# Side-chain swaps in a minibinder against an archaeal nucleotidyl transferase domain

The site poses a problem of mixed chemistry: acidic and basic side chains surround small hydrophobic patches, and a binder has to accommodate all of them on one face. The target is a polymerase nucleotidyl transferase domain-containing protein from a Methanophagales archaeon, and the binder is a helical protein of 63 residues. All structures and binding effects below are computed, and however plausible, none has been measured.

Target sequence: MPIYNELASIILKTEGVAKELQDSLSEIGVEAAFIYGSFASGKAGIDSDIDVFIIGEGNEDELIIKIREAERRLSREINYVLFTAKEFKRRERNKDPFVLNVLKEPKSMLVGDLSDLR

Starting binder: MPLEEMSSIQLHKLARRLMRAIFEEEGGKEVFDDLRELYREPTNDEDAIALVRAAREKLAALQ

Computed backbone of the complex, before any changes:
């Protein structure tokens, strides 16, 4: 019996989560997106939600459909926030505590690059 | 908790969850489109609070 079964499952599921979301979000054309919160920091439990930060002006109808599909495949709830690049940059300039914390803490990039938004 | 006491991220996450719930309800697509047009991208916390209040009311009416 492989001693890695539980560890390998966690690692593969984490990489699978990023790839699934990356594929789905790329089809929509968002400018940037990343996983943050407990899932990105390695503190996620078996029932933790996946927190996704999305930057773009894409069609939210398609986003909702893609998120629902991803939730079914991953068997986890996905919570998201959606900001335009303009609003994200404005909050960064104004030192919004959430944006500053997100920029300092672990995140798993799904789409794009935060530096390109400038 | 009162909306005015929520952190910005909690508030925006709640707004998206409510909008998604409306989208998924029977007959909710038109309500979703109307709210999105009216509140066009809540780019500050006050607009997000207004959207949350409107979305709660509309969602209750659909259910």
């Amino acid at each position: 019996m492989p001693i890695y079964n539980e560890l390998a499952s966690i690692i593969l599921k984490t990489e699978g989560v990023a790839k699934e979301l990356q594929d789905s979000l790329s089809e929509i054309g968002v400018e940037a997106a990343f996983i943050y919160g407990s899932f990105a920091s390695g503190k996620a439990g078996i029932d933790s939600d996946i927190d996704v930060f999305i930057i773009g002006e894409g069609n939210e109808d398609e986003l909702i459909i893609k998120i629902r599909e991803a939730e079914r495949r991953l068997s986890r709830e996905i919570n998201y926030v959606l900001f335009t690049a303009k609003e994200f940059k404005r909050r960064e300039r104004n030192k919004d505590p959430f944006v500053l914390n997100v920029l300092k803490e672990p995140k798993s990039m799904l789409v794009g690059d935060l530096s390109d938004l400038r | 908790m009162p909306l005015e006491e929520m952190s910005s991220i909690q508030l925006h996450k709640l707004a998206r969850r409510l909008m998604r719930a409306i989208f998924e309800e029977e007959g909710g697509k038109e309500v979703f489109d109307d709210l999105r047009e009216l509140y066009r991208e809540p780019t500050n916390d006050e607009d997000a609070i207004a959207l949350v209040r409107a979305a709660r009311e509309k969602l209750a009416a659909l259910q």

The binder's first helix lies across the target's strand residues Asn79 to Val81, its second meets the target's Glu60, Asp61 and Ile64, and the following loop approaches the target's Glu87, Arg90 and Arg91. Every swap is in the binder, and each variant is compared with the running best, initially the starting design.

## Lys13Arg, Arg16Lys and Lys29Arg

Together, Lys13Arg, Arg16Lys and Lys29Arg are expected to weaken binding. The original residues, two in the first helix and one in the second, form salt bridges with the target's Asp51, Glu60 and Asp61, respectively. Although every charge is conserved, the variant has no reliable placement, and no single swap can be blamed.

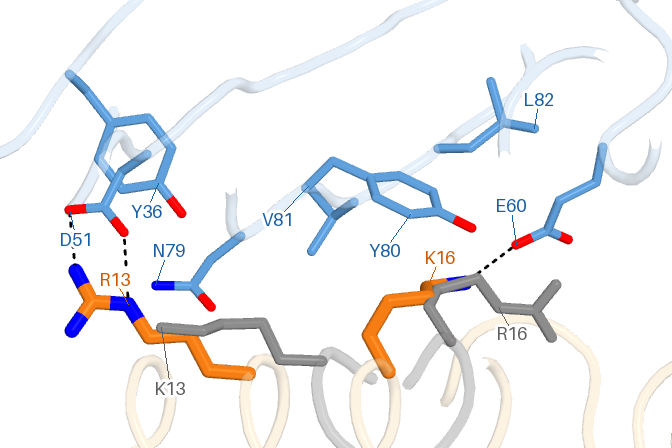
Lys13Arg and Arg16Lys near the target's Asp51, Glu60 and Tyr80, with old side chains gray, new ones orange and target residues blue. Throughout, dashed lines are the polar contacts of just the one model drawn; the discussion ignores those that don't recur across predictions.

## Arg36Lys

Arg36Lys renders the binder less potent in the prediction. In the second helix, arginine pairs with the target's Asp61, whereas lysine pairs with Glu60. The broader guanidinium group may suit this acidic pair better than a compact amine does.

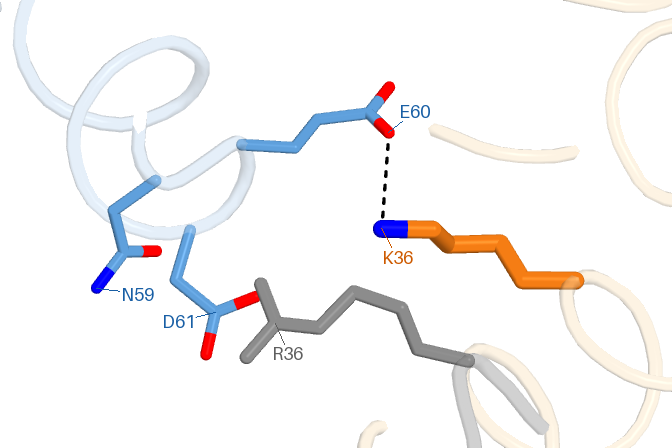
Arg36Lys beside the target's Asn59, Glu60 and Asp61.

## Arg20Tyr

For Arg20Tyr, the computed change in binding is a decrease. This first-helix arginine rests against the target's Ile64 and pairs with Glu71. Tyrosine instead contacts the target's Arg68 and Tyr80 and hydrogen-bonds to the Ile78 backbone. The binder moves, its Arg17 takes over Glu71 but nears the like-charged Arg68, and its Arg36 loses Asp61, which may outweigh the gains.

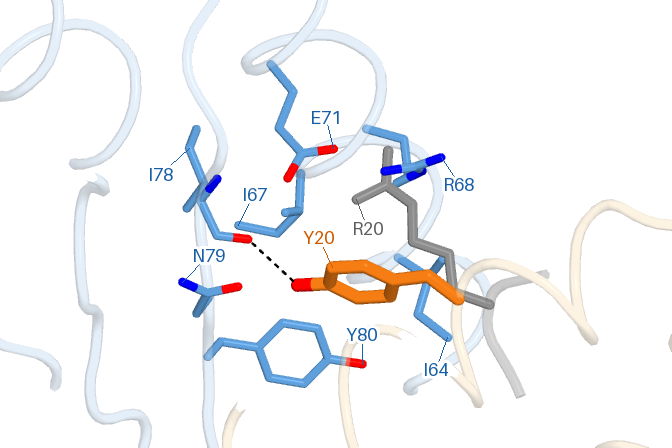
Arg20Tyr among the target's Ile64, Arg68, Glu71, Ile78 and Tyr80.

## Phe32Trp

Phe32Trp is predicted to strongly disfavor complex formation. The second-helix phenylalanine lies against the target's Glu60 and Ile64, but the tryptophan variant cannot be docked with confidence. The larger ring may not fit that space.

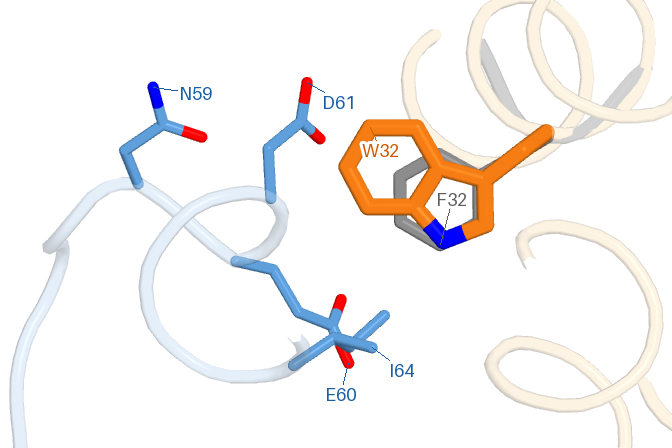
Phe32Trp, overlaid on the earlier pose, near the target's Glu60, Asp61 and Ile64.

## Lys13Ala, Arg20Phe and Asp33Ser

Lys13Ala, Arg20Phe and Asp33Ser are expected to weaken binding greatly, and the binding mode becomes uncertain. Serine removes a second-helix charge close to the target's like-charged Asp61, but the other swaps remove the partners of the target's Asp51 and Glu71. Those losses plausibly dominate.

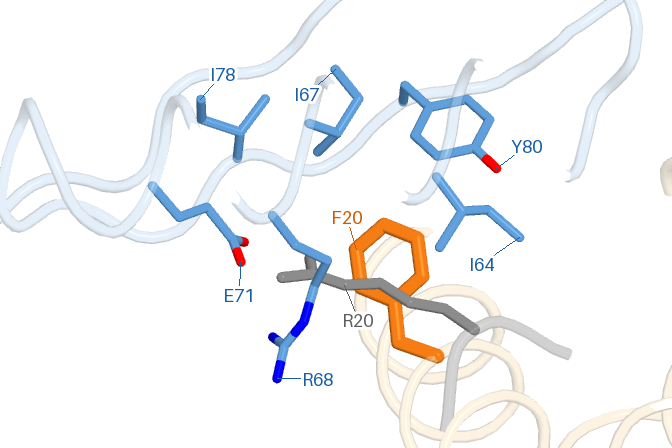
Arg20Phe near the target's Ile64, Arg68 and Glu71.

## Thr43Tyr

Thr43Tyr leaves the binder's modelled potency about the same and is not kept. Both loop residues lean on the target's Glu87, while a backbone hydrogen bond moves from the target's Arg90 to Arg91. The ring appears to add little.

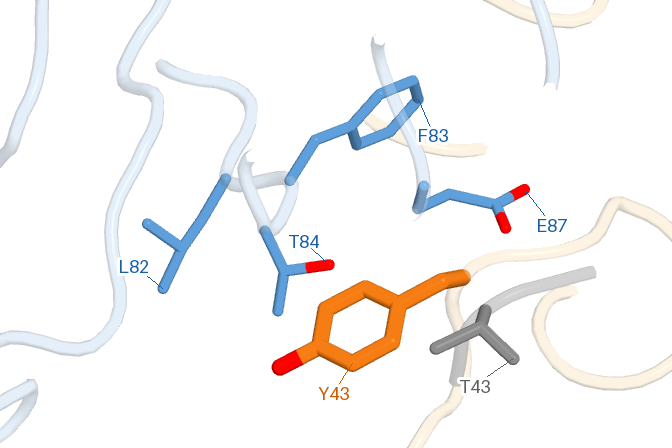
Thr43Tyr beside the target's Phe83, Thr84 and Glu87.

## Glu24Lys

For Glu24Lys, the predicted change in binding is a large decrease. The first-helix glutamate only grazes the target's Ile64 and Arg68, yet the lysine variant has no dependable pose. Repulsion from Arg68 is a plausible cause, suggesting that charge matters even where contact is slight.

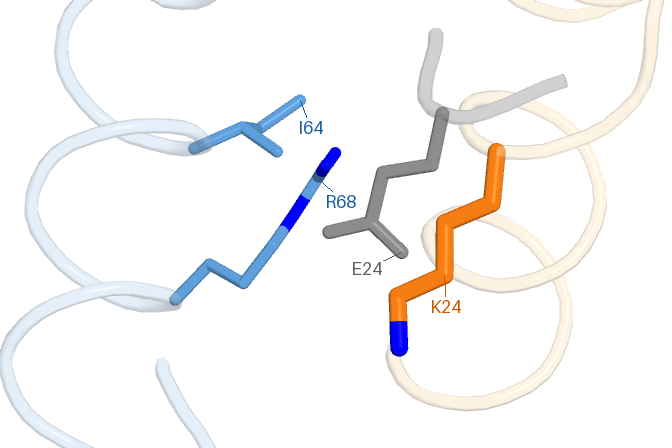
Glu24Lys facing the target's Ile64 and Arg68.

## Ile9Arg, Lys29Arg and Thr43Arg

Ile9Arg, Lys29Arg and Thr43Arg together strongly disfavor the computed complex, leaving no credible placement. In the first helix, Ile9 sits against the target's Tyr36, Val81 and Phe98, a hydrophobic patch ill suited to a charge. Arg43 also brings positive charge toward the target's Arg90 and Arg91, so the cause is not isolated.

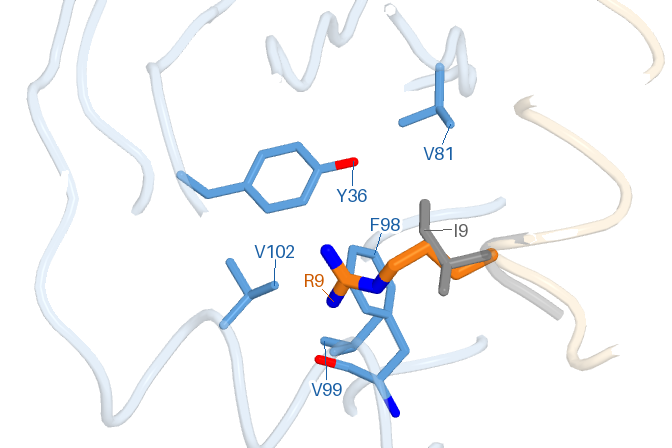
Ile9Arg, overlaid on the earlier pose, near the target's Tyr36, Val81 and Phe98.

## Arg20Phe

Arg20Phe alone is expected to weaken binding. The ring nestles against the target's Ile64, Ile67, Arg68 and Tyr80 but cannot pair with Glu71. As with tyrosine, the binder repositions, its Arg17 approaches both Glu71 and Arg68, and its Arg36 lets go of Asp61. Broader packing apparently does not replace the arginine's charge.

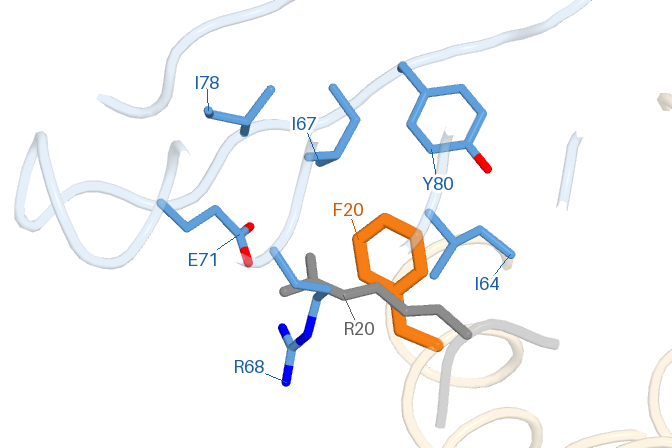
Arg20Phe against the target's Ile64, Ile67, Arg68 and Tyr80.

## Ile9Ala, Glu24Val and Asn44Glu

Ile9Ala, Glu24Val and Asn44Glu render the binder much less potent in the model, with no trustworthy pose. Alanine shrinks the side chain on the target's Phe98 patch, valine removes the acid near its Arg68, and glutamate adds a loop charge near its Glu87 and Arg91. Any of these could contribute.

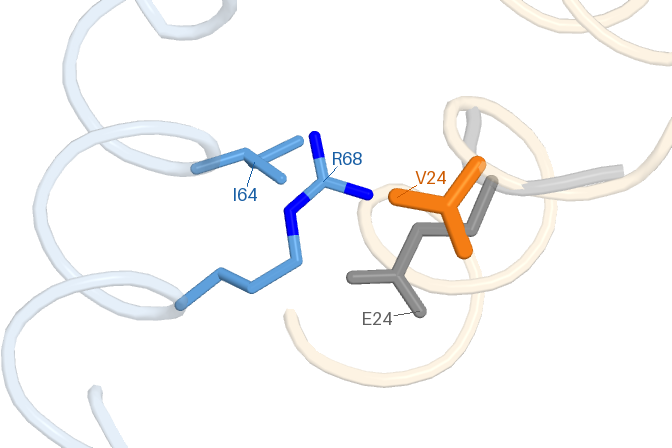
Glu24Val, overlaid on the earlier pose, near the target's Ile64 and Arg68.

## Asn44Tyr

For Asn44Tyr, the computed change in binding is a decrease. The loop asparagine brushes the target's Glu87 and Arg91, and tyrosine brushes only Arg91. The binder's Arg20 actually gains contacts with the target's Ile78 backbone and Tyr80, so the contacts do not explain the result.

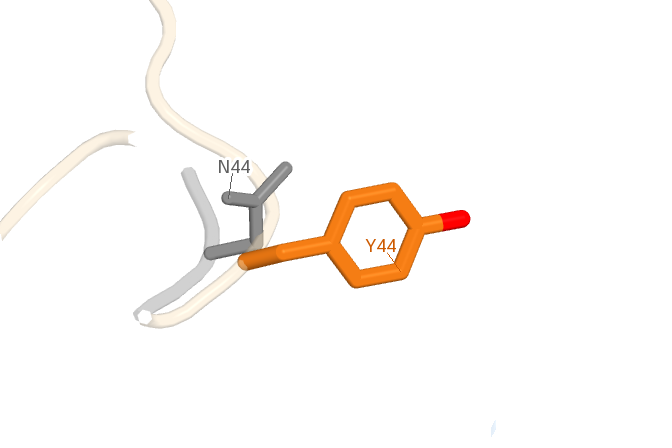
Asn44Tyr, with the old binder overlaid on the new pose and no target residue close enough to draw.

## Ile9Met, Arg36Tyr and Glu41His

Ile9Met, Arg36Tyr and Glu41His are predicted to strongly disfavor complex formation, and the variant's placement is unresolved. Methionine stays hydrophobic but is unbranched, tyrosine cannot form a salt bridge with the target's Asp61, and histidine replaces a second-helix contact with its Thr84. Their effects cannot be separated.

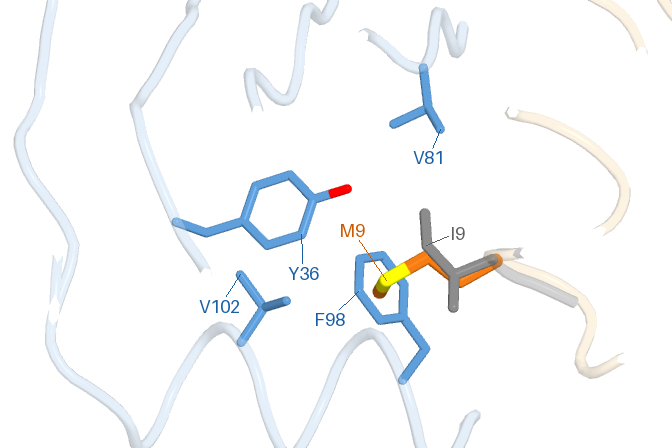
Ile9Met, overlaid on the earlier pose, near the target's Tyr36, Val81 and Phe98.

## Lys13Arg, Glu24Ala and Lys29Arg

Lys13Arg, Glu24Ala and Lys29Arg are expected to weaken binding. The new arginines keep the salt bridges to the target's Asp51 and Asp61, but position 13 loses the target's Val81 and Ala24 makes no lasting contact. These losses may matter more than Arg20's added contacts with the target's Ile78 and Tyr80.

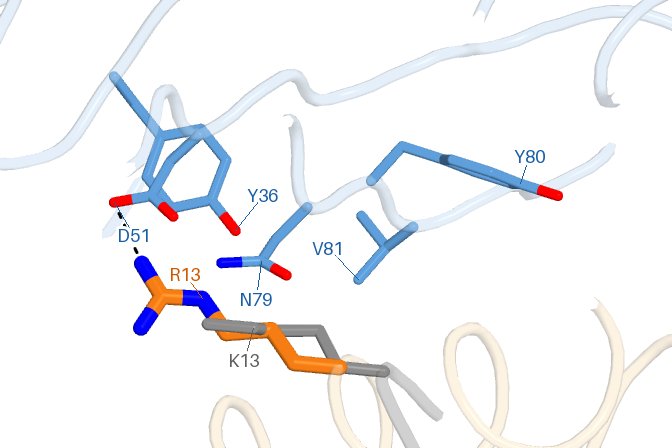
Lys13Arg beside the target's Asp51, Asn79 and Val81.

## Phe23Gly

Phe23Gly renders the binder far less potent in the prediction, and no well-defined complex emerges. The phenylalanine covers the target's Asp61 and Ile64. Glycine removes that cover and may also destabilize the first helix.

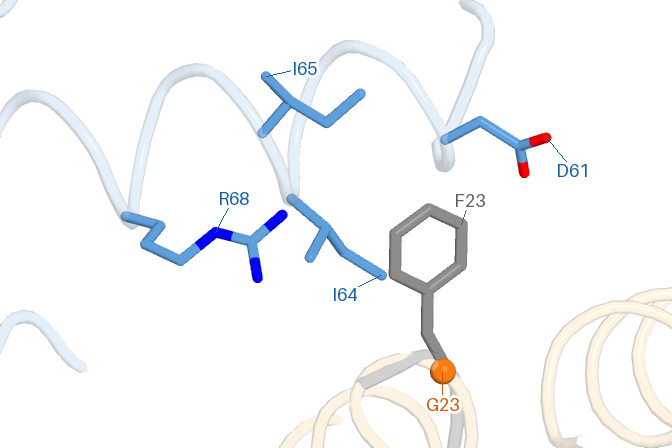
Phe23Gly, overlaid on the earlier pose, near the target's Asp61 and Ile64.

## Arg17Gln

For Arg17Gln, the predicted change in binding is an increase. Glutamine gives up the first helix's salt bridge to the target's Glu77 but keeps the hydrogen bond to Asn79. Meanwhile, the binder's Phe32 gains contact with the target's Asp61, and its Arg36 hydrogen-bonds to Asn59. The benefit may come from this better seating of the second helix. The variant becomes the running best.

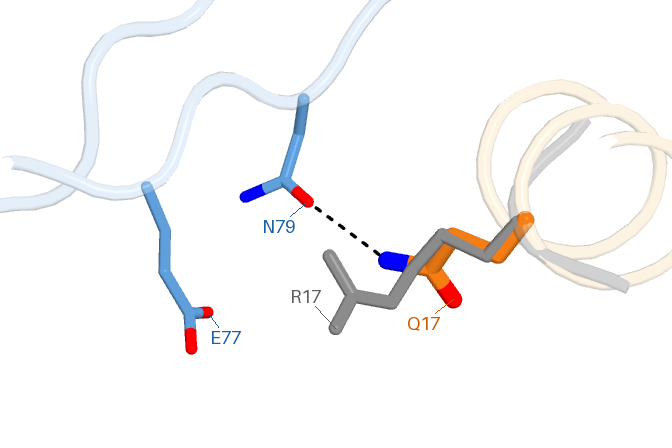
Arg17Gln beside the target's Glu77 and Asn79.

## Ile9Ala, Phe32Val and Arg36Tyr

Ile9Ala, Phe32Val and Arg36Tyr together strongly disfavor the modelled complex, whose geometry becomes unreliable. The swaps shrink the side chains facing the target's Phe98 and Ile64 and remove a charge that pairs with its Asp61. Losses of packing and charge pairing probably combine.

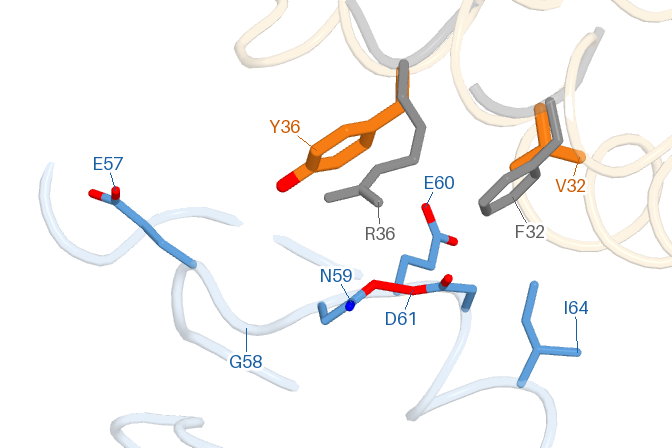
Arg36Tyr and Phe32Val, overlaid on the earlier pose, near the target's Asn59, Glu60, Asp61 and Ile64.

## Pro42Asn

Pro42Asn is expected to strengthen binding. The loop proline has no persistent target contact, whereas asparagine makes a backbone hydrogen bond with the target's Arg91. The binder resettles: Ser8 trades the target's Arg91 for Pro97, Ile9 trades Val81 for Asn101 and Val102, and His12 leaves Val81. Removing proline's ring may free the loop to engage. This variant is the new running best.

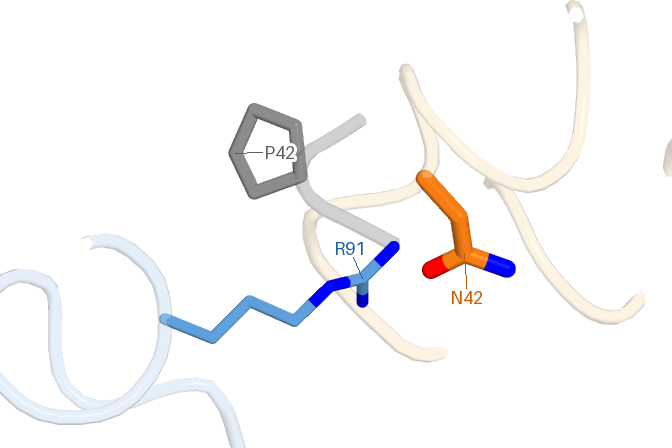
Pro42Asn near the target's Arg91, with the old binder overlaid on the new pose.

## Arg16Lys, Gln17Arg and Asn42Ala

Arg16Lys, Gln17Arg and Asn42Ala render the binder more potent in the prediction. Lys16 keeps the salt bridge to the target's Glu60 and the packing against Tyr80 and Val81, though not the Tyr80 hydrogen bond. The restored Arg17 holds the target's Asn79 and now pairs with Asp49. Ala42 retains the backbone bond to the target's Arg91, which the binder's Arg40 and Thr43 also engage. No swap can be credited alone, and all three enter the running best.

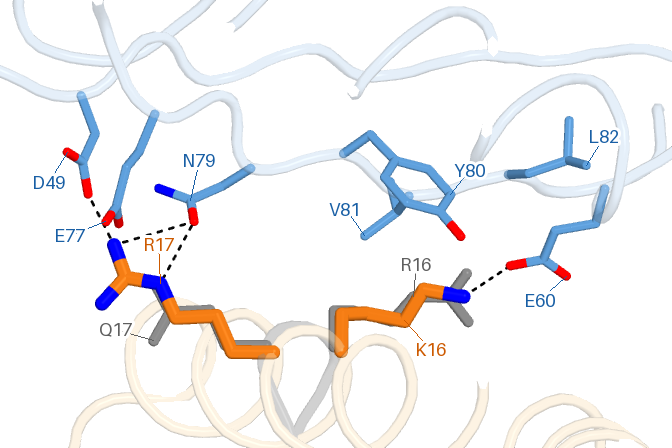
Arg16Lys and Gln17Arg near the target's Asp49, Glu60, Asn79 and Tyr80.

## Arg40Gln

Arg40Gln leaves predicted complex formation roughly unaffected and is not kept. At the end of the second helix, glutamine preserves contact with the target's Glu87 and the backbone bond to Arg90, but loses the Glu87 salt bridge and the bond to Arg91. The binder's Thr43 also leaves Arg91, while its Arg17 gains the target's Glu77, perhaps in compensation.

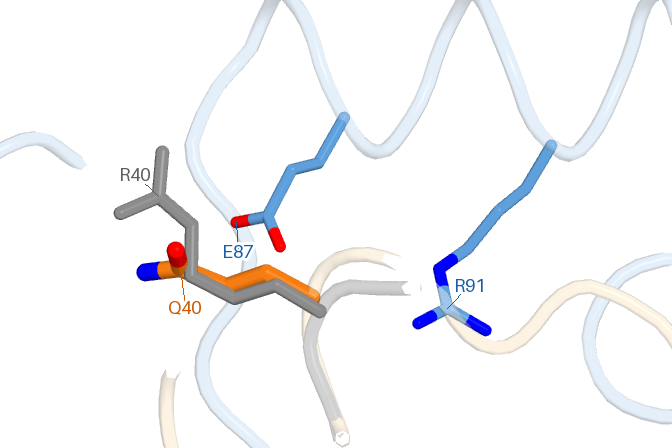
Arg40Gln beside the target's Glu87 and Arg91.

## What the target asks of a binder

The best design overall comes from the Arg16Lys, Gln17Arg and Asn42Ala variant. Its net changes from the start are only Arg16Lys and Pro42Ala, yet it is predicted to bind far better, with a confidently modelled interface.

Final binder: MPLEEMSSIQLHKLAKRLMRAIFEEEGGKEVFDDLRELYREATNDEDAIALVRAAREKLAALQ

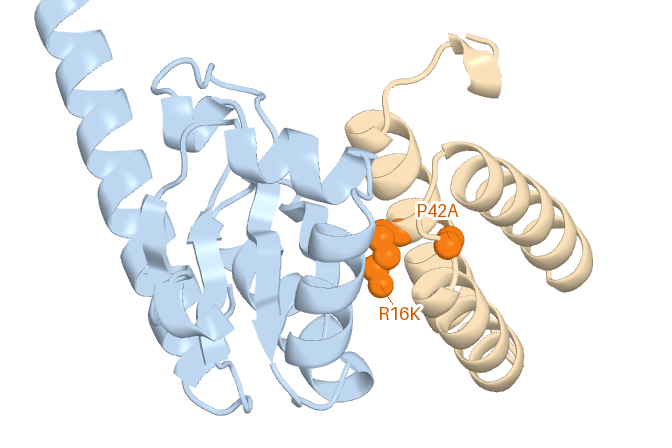
The final complex, with the target pale blue, the binder pale orange and side chains that differ from the start as orange spheres.

The predictions favor positive binder side chains opposite the target's acids: Lys13 at Asp51, Lys16 at Glu60, Arg20 at Glu71, Lys29 at Asp61, and Arg36 at Glu60 and Asp61. Position 17 accepts glutamine or arginine, depending on context, and both hydrogen-bond to the target's Asn79. The binder's Glu24 supplies an acid, pairing with the target's Arg68 in the final model.

The favored hydrophobic contacts are the binder's Phe23 and Phe32 around the target's Ile64, and its Ile9 against Phe98 and Val102, although position 9 is tested only in combinations. Near the target's Arg91, the models favor a non-proline residue at binder position 42 that bonds through its backbone, while positions 40 and 43 tolerate the single swaps tried.

The predictions argue against aromatic rings at binder position 20, glycine at 23, positive charge at 24, tryptophan at 32, lysine at 36 and tyrosine at 44.